Client: The target is inosine-5'-monophosphate dehydrogenase from Nitrososphaerota.

Target sequence: MGPFLSEEITVREVMTSPVIELSAESTANVAAEMMARYRISSILVRKDGRPVGIVTKRDLVEKVVAQDKRPSEVKLEEIMSSPLITVDPSATIEDAVRLMTRLGISRLIVSYKGNVQGIISLKDVLKITPDIISIIKEQFKLSGGPIVKRESYLEGYCDSCGEWSDMLVRIDDQYLCEECRLELEKGSIAGT

Starting binder: MTQRERLKRLFRFLEEFLQGVIDAKRGKPGNNAELLASPEFDNDEEAVAEFERQIAADDEILAM

The two are predicted to dock like this:
């Protein structure tokens, strides 16, 4: 795939996988051991074969260590975070972030037909954001020049196709959207 | 909608998201400020610093 974006970025492309899972009857010390061993910050909790919650490093600190409890005596179901919200792996990262922010949660379970595929977090999206922005900038340079500051483009309706655009450029006394400008260039190049 | 228009929408979304995180960490008001200021993001200071460095290096695209 390389550093070229052809379409939208999906949850599957950004999510953390595989998901480490533990039983709801497991204890906080086991969860902590798994987090340290696999260098992960959250663990899926299952009960009766169903995912029921997530335990995070924050849960361990706030609900076990800060409460001066013995980790081996605290079951994961007592400290896990809920509700457990799922998202399809084909959803876009924009949809996932909007869902997380709307519900006030920082993680979603990525699930397809009941099968857990991974966990996506606001942290995962944040980590890749500078790289994605850089790729978008490079693609704009290659496809027709740089992304011009908003003040450099005009907003309005394209004189050729009639569609609204915020990337109008004046060409031969017409204000043309990016798509129409591209078609004009193709016509000029095709004459070669 | 063209691919370029889709990429521009994604770019603006990511820009707004990242700016929201930066603002939240600096104590500024905003949508979802509590969630975005969460200690869970404290471990991602490198990502925020990298973005701020990119803004300083290329003001024409991101200085909106």
């Amino acid at each position: 795939m390389g550093p070229f974006l052809s379409e939208e970025i999906t949850v599957r492309e950004v999510m953390t996988s595989p998901v480490i899972e533990l039983s709801a009857e497991s204890t906080a010390n086991v969860a902590a051991e798994m987090m340290a061993r696999y260098r992960i910050s959250s663990i899926l909790v299952r009960k009766d074969g169903r995912p029921v919650g997530i335990v995070t490093k924050r849960d361990l600190v706030e609900k076990v260590v800060a409460q001066d409890k013995r980790p081996s005596e605290v079951k994961l179901e007592e400290i896990m975070s809920s509700p457990l919200i799922t998202v399809d792996p084909s959803a876009t990262i924009e949809d996932a972030v909007r869902l997380m922010t709307r519900l006030g949660i920082s993680r979603l379970i990525v699930s397809y037909k009941g099968n857990v595929q991974g966990i996506i977090s606001l942290k995962d999206v944040l980590k890749i954001t500078p790289d994605i922005i850089s790729i978008i900038k490079e693609q704009f340079k290659l496809s027709g020049g740089p992304i011009v500051k908003r003040e450099s483009y005009l907003e309005g309706y394209c004189d050729s196709c009639g569609e609204w655009s915020d990337m109008l450029v004046r060409i031969d006394d017409q204000y043309l959207c990016e798509e129409c400008r591209l078609e004009l260039e193709k016509g000029s190049i095709a004459g070669t | 909608m063209t691919q370029r228009e889709r990429l521009k929408r994604l770019f603006r979304f990511l820009e707004e998201f990242l700016q929201g995180v930066i603002d939240a960490k600096r104590g500024k008001p905003g949508n979802n400020a509590e969630l975005l200021a969460s200690p869970e993001f404290d471990n991602d200071e490198e990502a925020v610093a990298e973005f701020e460095r990119q803004i300083a290096a290329d003001d024409e695209i991101l200085a909106m």

All structures and binding outcomes here are computed predictions, not measurements.

What does F13S do in the binder's first helix?

Consultant: This candidate is expected to be a much weaker binder. F13 rests against target E94, V97 and R98, a surface serine is probably too small to cover. The starting sequence remains the working design.

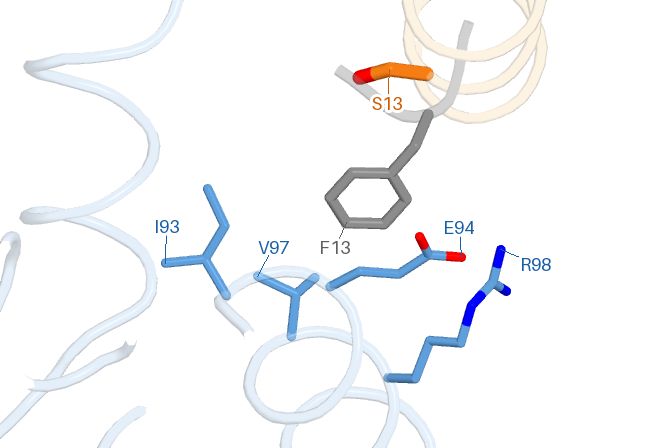
F13S (old side chain gray, new orange) near target E94, V97 and R98 (blue). Here and below, any dashes link polar atoms that lie close in one sampled model; the text goes by what most predictions agree on, which may be fewer bonds.

Client: And L35N, in the second helix?

Consultant: A weaker binder is expected. L35 nestles among target T101, G104, I105, S106 and L122. The candidate cannot be placed reliably, but burying a polar amide there is plausibly costly.

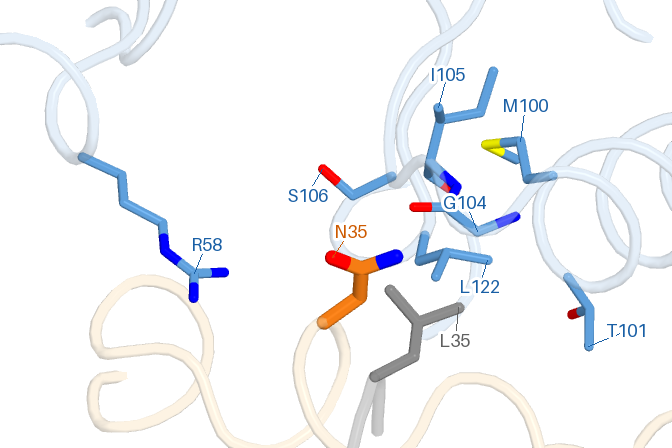
L35N near target T101, I105 and L122.

Client: What about L14E, in the first helix?

Consultant: It is expected to bind far more weakly. L14 meets target T129, I132 and I133, a largely nonpolar patch that likely suits a charge poorly.

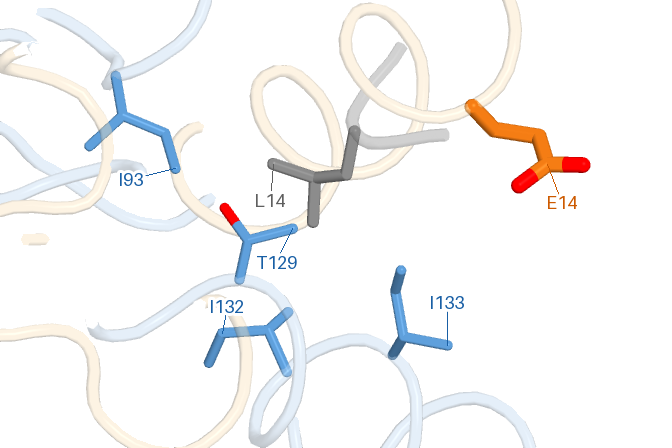
L14E beside target T129, I132 and I133.

Client: How does L7F fare on that helix?

Consultant: The prediction is a weaker binder. L7 fits between target L5, I136, Q139 and F140. Phenylalanine is also hydrophobic, so its bulk or shape may be the problem.

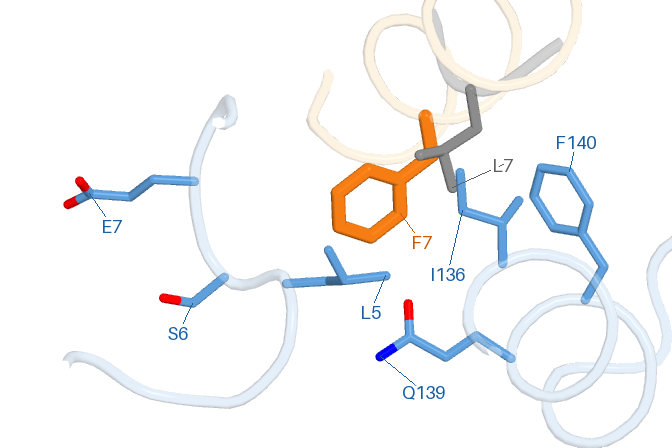
L7F among target L5, I136, Q139 and F140.

Client: And Q3Y+M64Y, at opposite ends of the binder?

Consultant: Together they are expected to weaken binding. Q3 hydrogen-bonds to the backbone of target L5, while M64 has no steady partner. Tyrosine may forfeit that bond, though neither change is isolated.

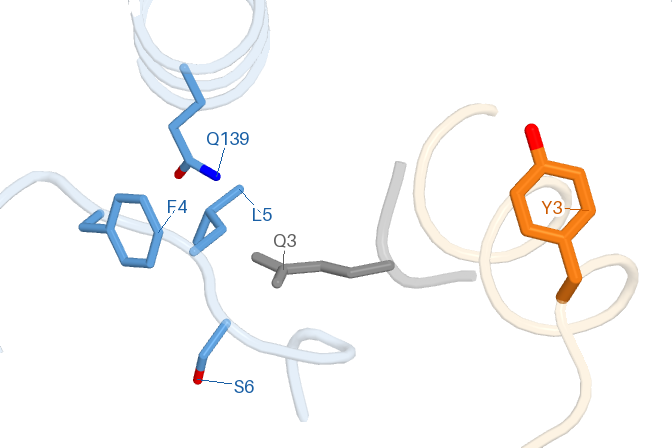
Q3Y near target F4, L5 and S6.

Client: What comes of R4I+E40Y?

Consultant: Expect a weaker binder. R4, in the first helix, lies against target F140 and M167, and loop residue E40 forms a salt bridge with target R107. Disturbing either could account for it.

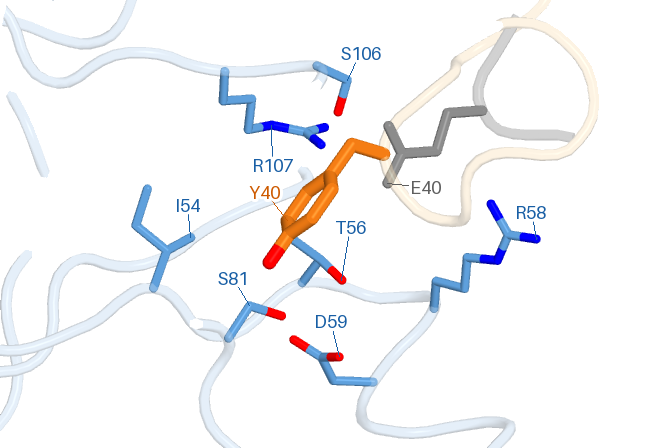
E40Y near target R58, S106 and R107.

Client: And L14T+E60W?

Consultant: This pair is expected to make a much weaker binder. E60, in the third helix, has no consistent contact. Small, polar threonine may cover target I132 and I133 poorly, echoing L14E, but the tryptophan could contribute.

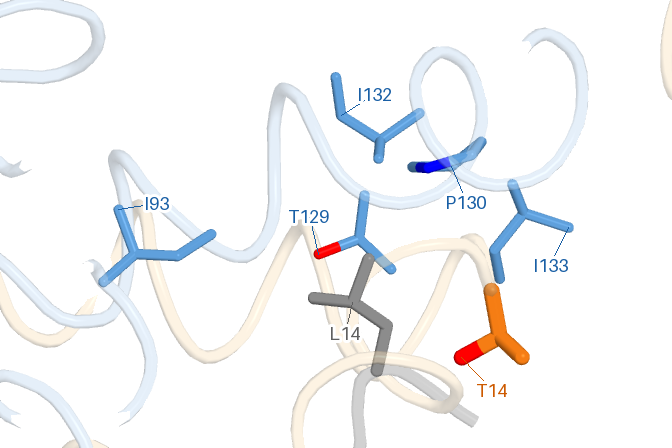
L14T beside target T129, I132 and I133.

Client: What does R12P do?

Consultant: Binding is predicted to weaken. R12 has no stable target contact, so contacts don't explain this. Proline lacks a backbone amide hydrogen and may distort the first helix.

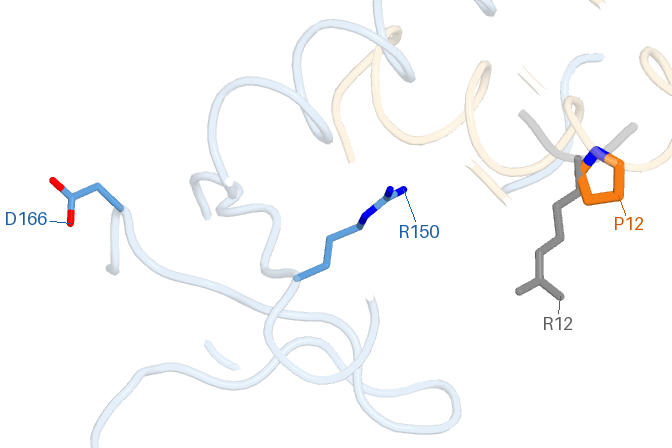
R12P with target R150 and D166.

Client: How about L35S+L62D?

Consultant: That candidate is expected to be weaker. Serine probably underfills the site L35 occupies by target I105 and L122. L62, in the third helix, makes no lasting contact, but its change may matter too.

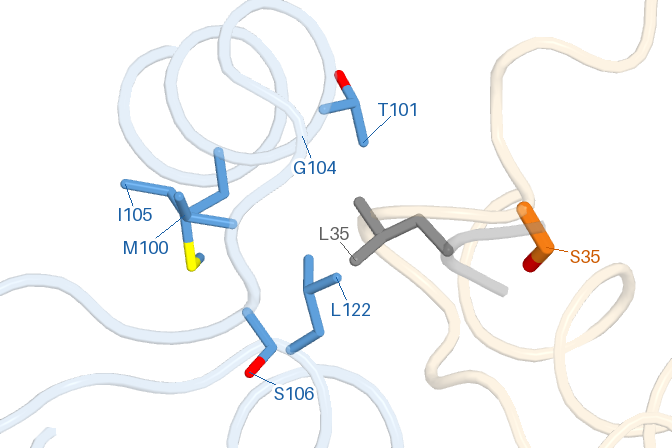
L35S near target T101, I105 and L122.

Client: And D44Q, in the third helix?

Consultant: The expectation is a weaker binder. D44 only grazes target K123 and L126, and glutamine's placement is uncertain, so the contacts offer no clear reason.

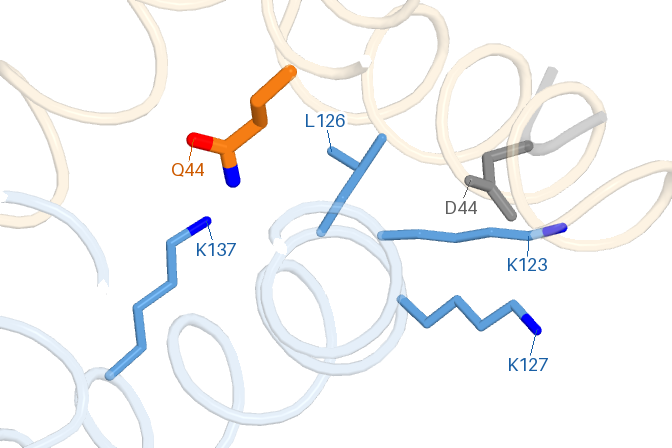
D44Q near target K123 and L126.

Client: What happens with L10V+M64W?

Consultant: They are expected to give a weaker binder. L10, in the first helix, touches target I136. Valine is shorter and less suited to helices, though its effect cannot be separated from that of the terminal tryptophan.

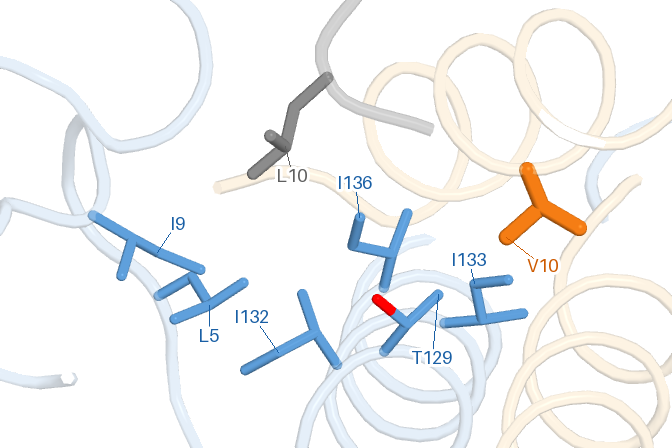
L10V near target I132, I133 and I136.

Client: And F17A, also in the first helix?

Consultant: Weaker binding is predicted. F17 spans target V97, L122, V125 and L126, and alanine's methyl group presumably leaves much of that hydrophobic patch uncovered.

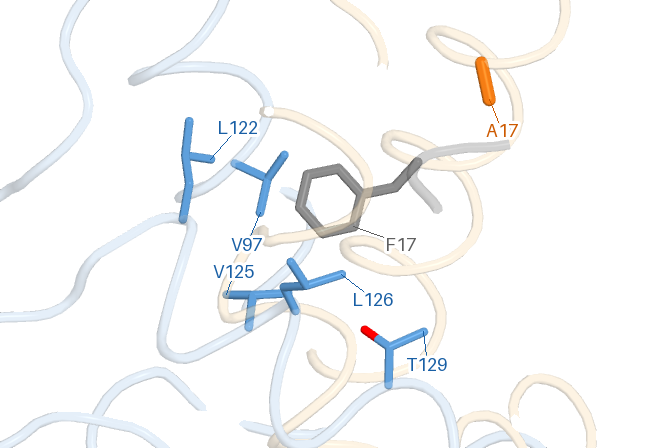
F17A with target V97, L122, V125 and L126.

Client: What about D44E+F51K, both in the third helix?

Consultant: This is expected to be a weaker binder, so the working design is still the starting sequence. F51 leans on target I133, whereas D44 is peripheral. Swapping the ring for a charge could be the cost, but D44Q suggests that position 44 is sensitive too.

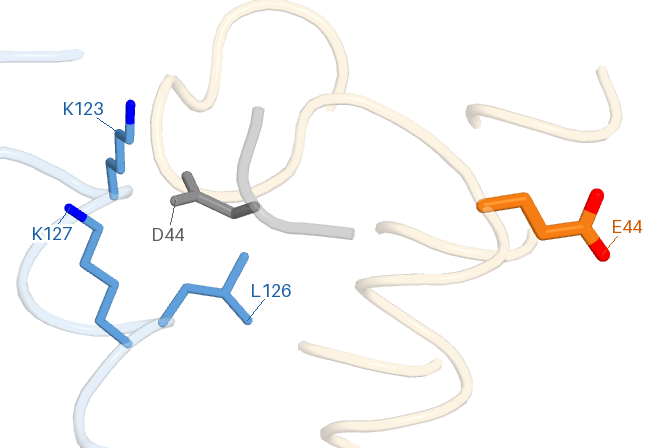
D44E near target K123, L126 and K127.

Client: How does F11L fare in the first helix?

Consultant: It is expected to be a stronger binder, and becomes the working design. F11 contacts target I133 and I136; leucine keeps both and adds K137 and F140, perhaps because it fits this helical face more easily than a rigid ring. Binder E15 gains a salt bridge to target K137, binder V21 replaces V48 against target L126, and binder L7 loses target Q139.

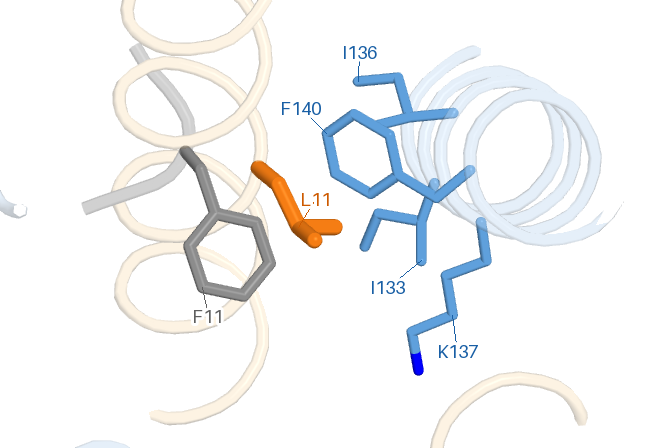
F11L with target I133, I136, K137 and F140.

Client: And P39I, in the loop after the second helix?

Consultant: A much stronger binder is expected, and the change joins F11L in the working design. Proline has no steady contact, while isoleucine settles against target L122, K123 and L126, likely burying more nonpolar surface. Binder E40 trades its salt bridge with target R107 for a backbone hydrogen bond to K123, possibly helped by a freer loop. Binder F41 gives up target L122 and K123, and binder L18 reaches target I133.

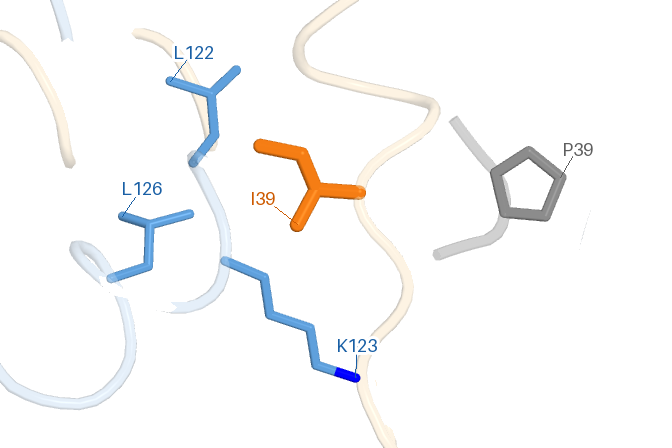
P39I with target L122, K123 and L126.

Client: What does L7D+F17L do on top of that?

Consultant: Predicted binding is about the same, so neither change is kept. D7 retains target F140 but loses L5 and I136; L17 retains target V97 and L126 but loses L122 and V125. The contacts don't explain why these losses are tolerated.

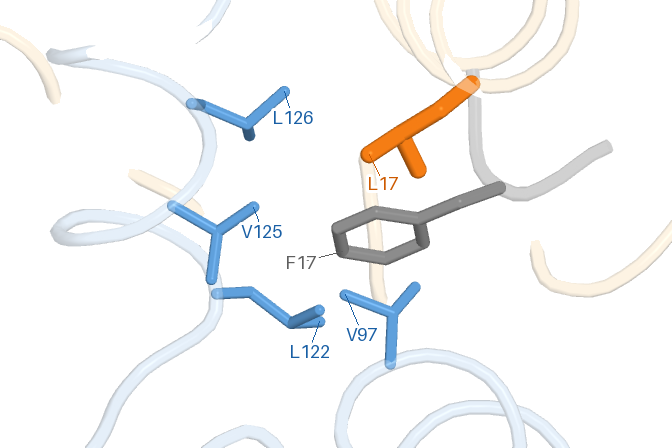
F17L with target V97, L122, V125 and L126.

Client: And E15R+D58I, in the first and third helices?

Consultant: This candidate is expected to be a stronger binder, and both changes are kept. R15 lacks E15's salt bridge to target K137. D58 only brushes that lysine, whereas I58 makes a hydrophobic contact with target I133. The binder shifts: its E60 now pairs with target K137 and its M64 meets target F140, while its L10, L14 and L18 lose target I136, I133 and T129, respectively. Closer engagement of the third helix may explain the gain, but neither change alone can be credited.

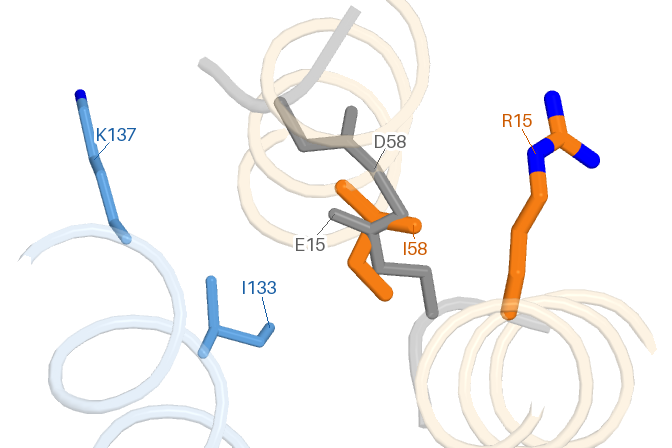
E15R+D58I with target I133 and K137.

Client: Which design comes out best overall?

Consultant: The one carrying F11L+E15R+P39I+D58I. It is expected to be a much stronger binder than the start, and its interface is modelled with confidence.

Its sequence: MTQRERLKRLLRFLREFLQGVIDAKRGKPGNNAELLASIEFDNDEEAVAEFERQIAAIDEILAM

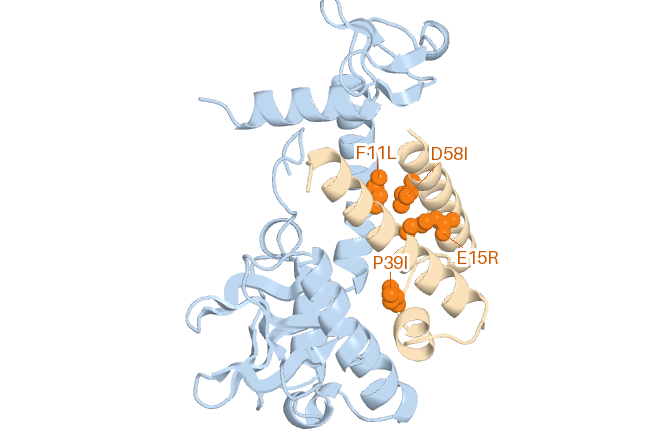
The final complex, with the target pale blue, the binder pale orange and the side chains from F11L+E15R+P39I+D58I as orange spheres.

Client: So what does this target want from a binder?

Consultant: The predictions favor well-fitted hydrophobic side chains along the target's helices. On the binder's first helix, that means F13 against target V97 and R98, L14 against target T129 and I132, and leucine over phenylalanine at positions 7 and 11, by target I136. Position 17 seems to need a sizeable nonpolar group near target V97 and L126, although L7D+F17L shows some latitude at both of those positions.

Further along, they favor L35 beside target I105 and L122, and especially isoleucine at 39 against target L122, K123 and L126. I58 on target I133 is favored in combination with R15. Polar links complete the modelled interface: binder Q3 to the backbone of target L5, binder E40 to target K123, and binder E60 to target K137.

The predictions argue against small or polar replacements at binder positions 13, 14 and 35, alanine at 17, and proline at 12, within the first helix.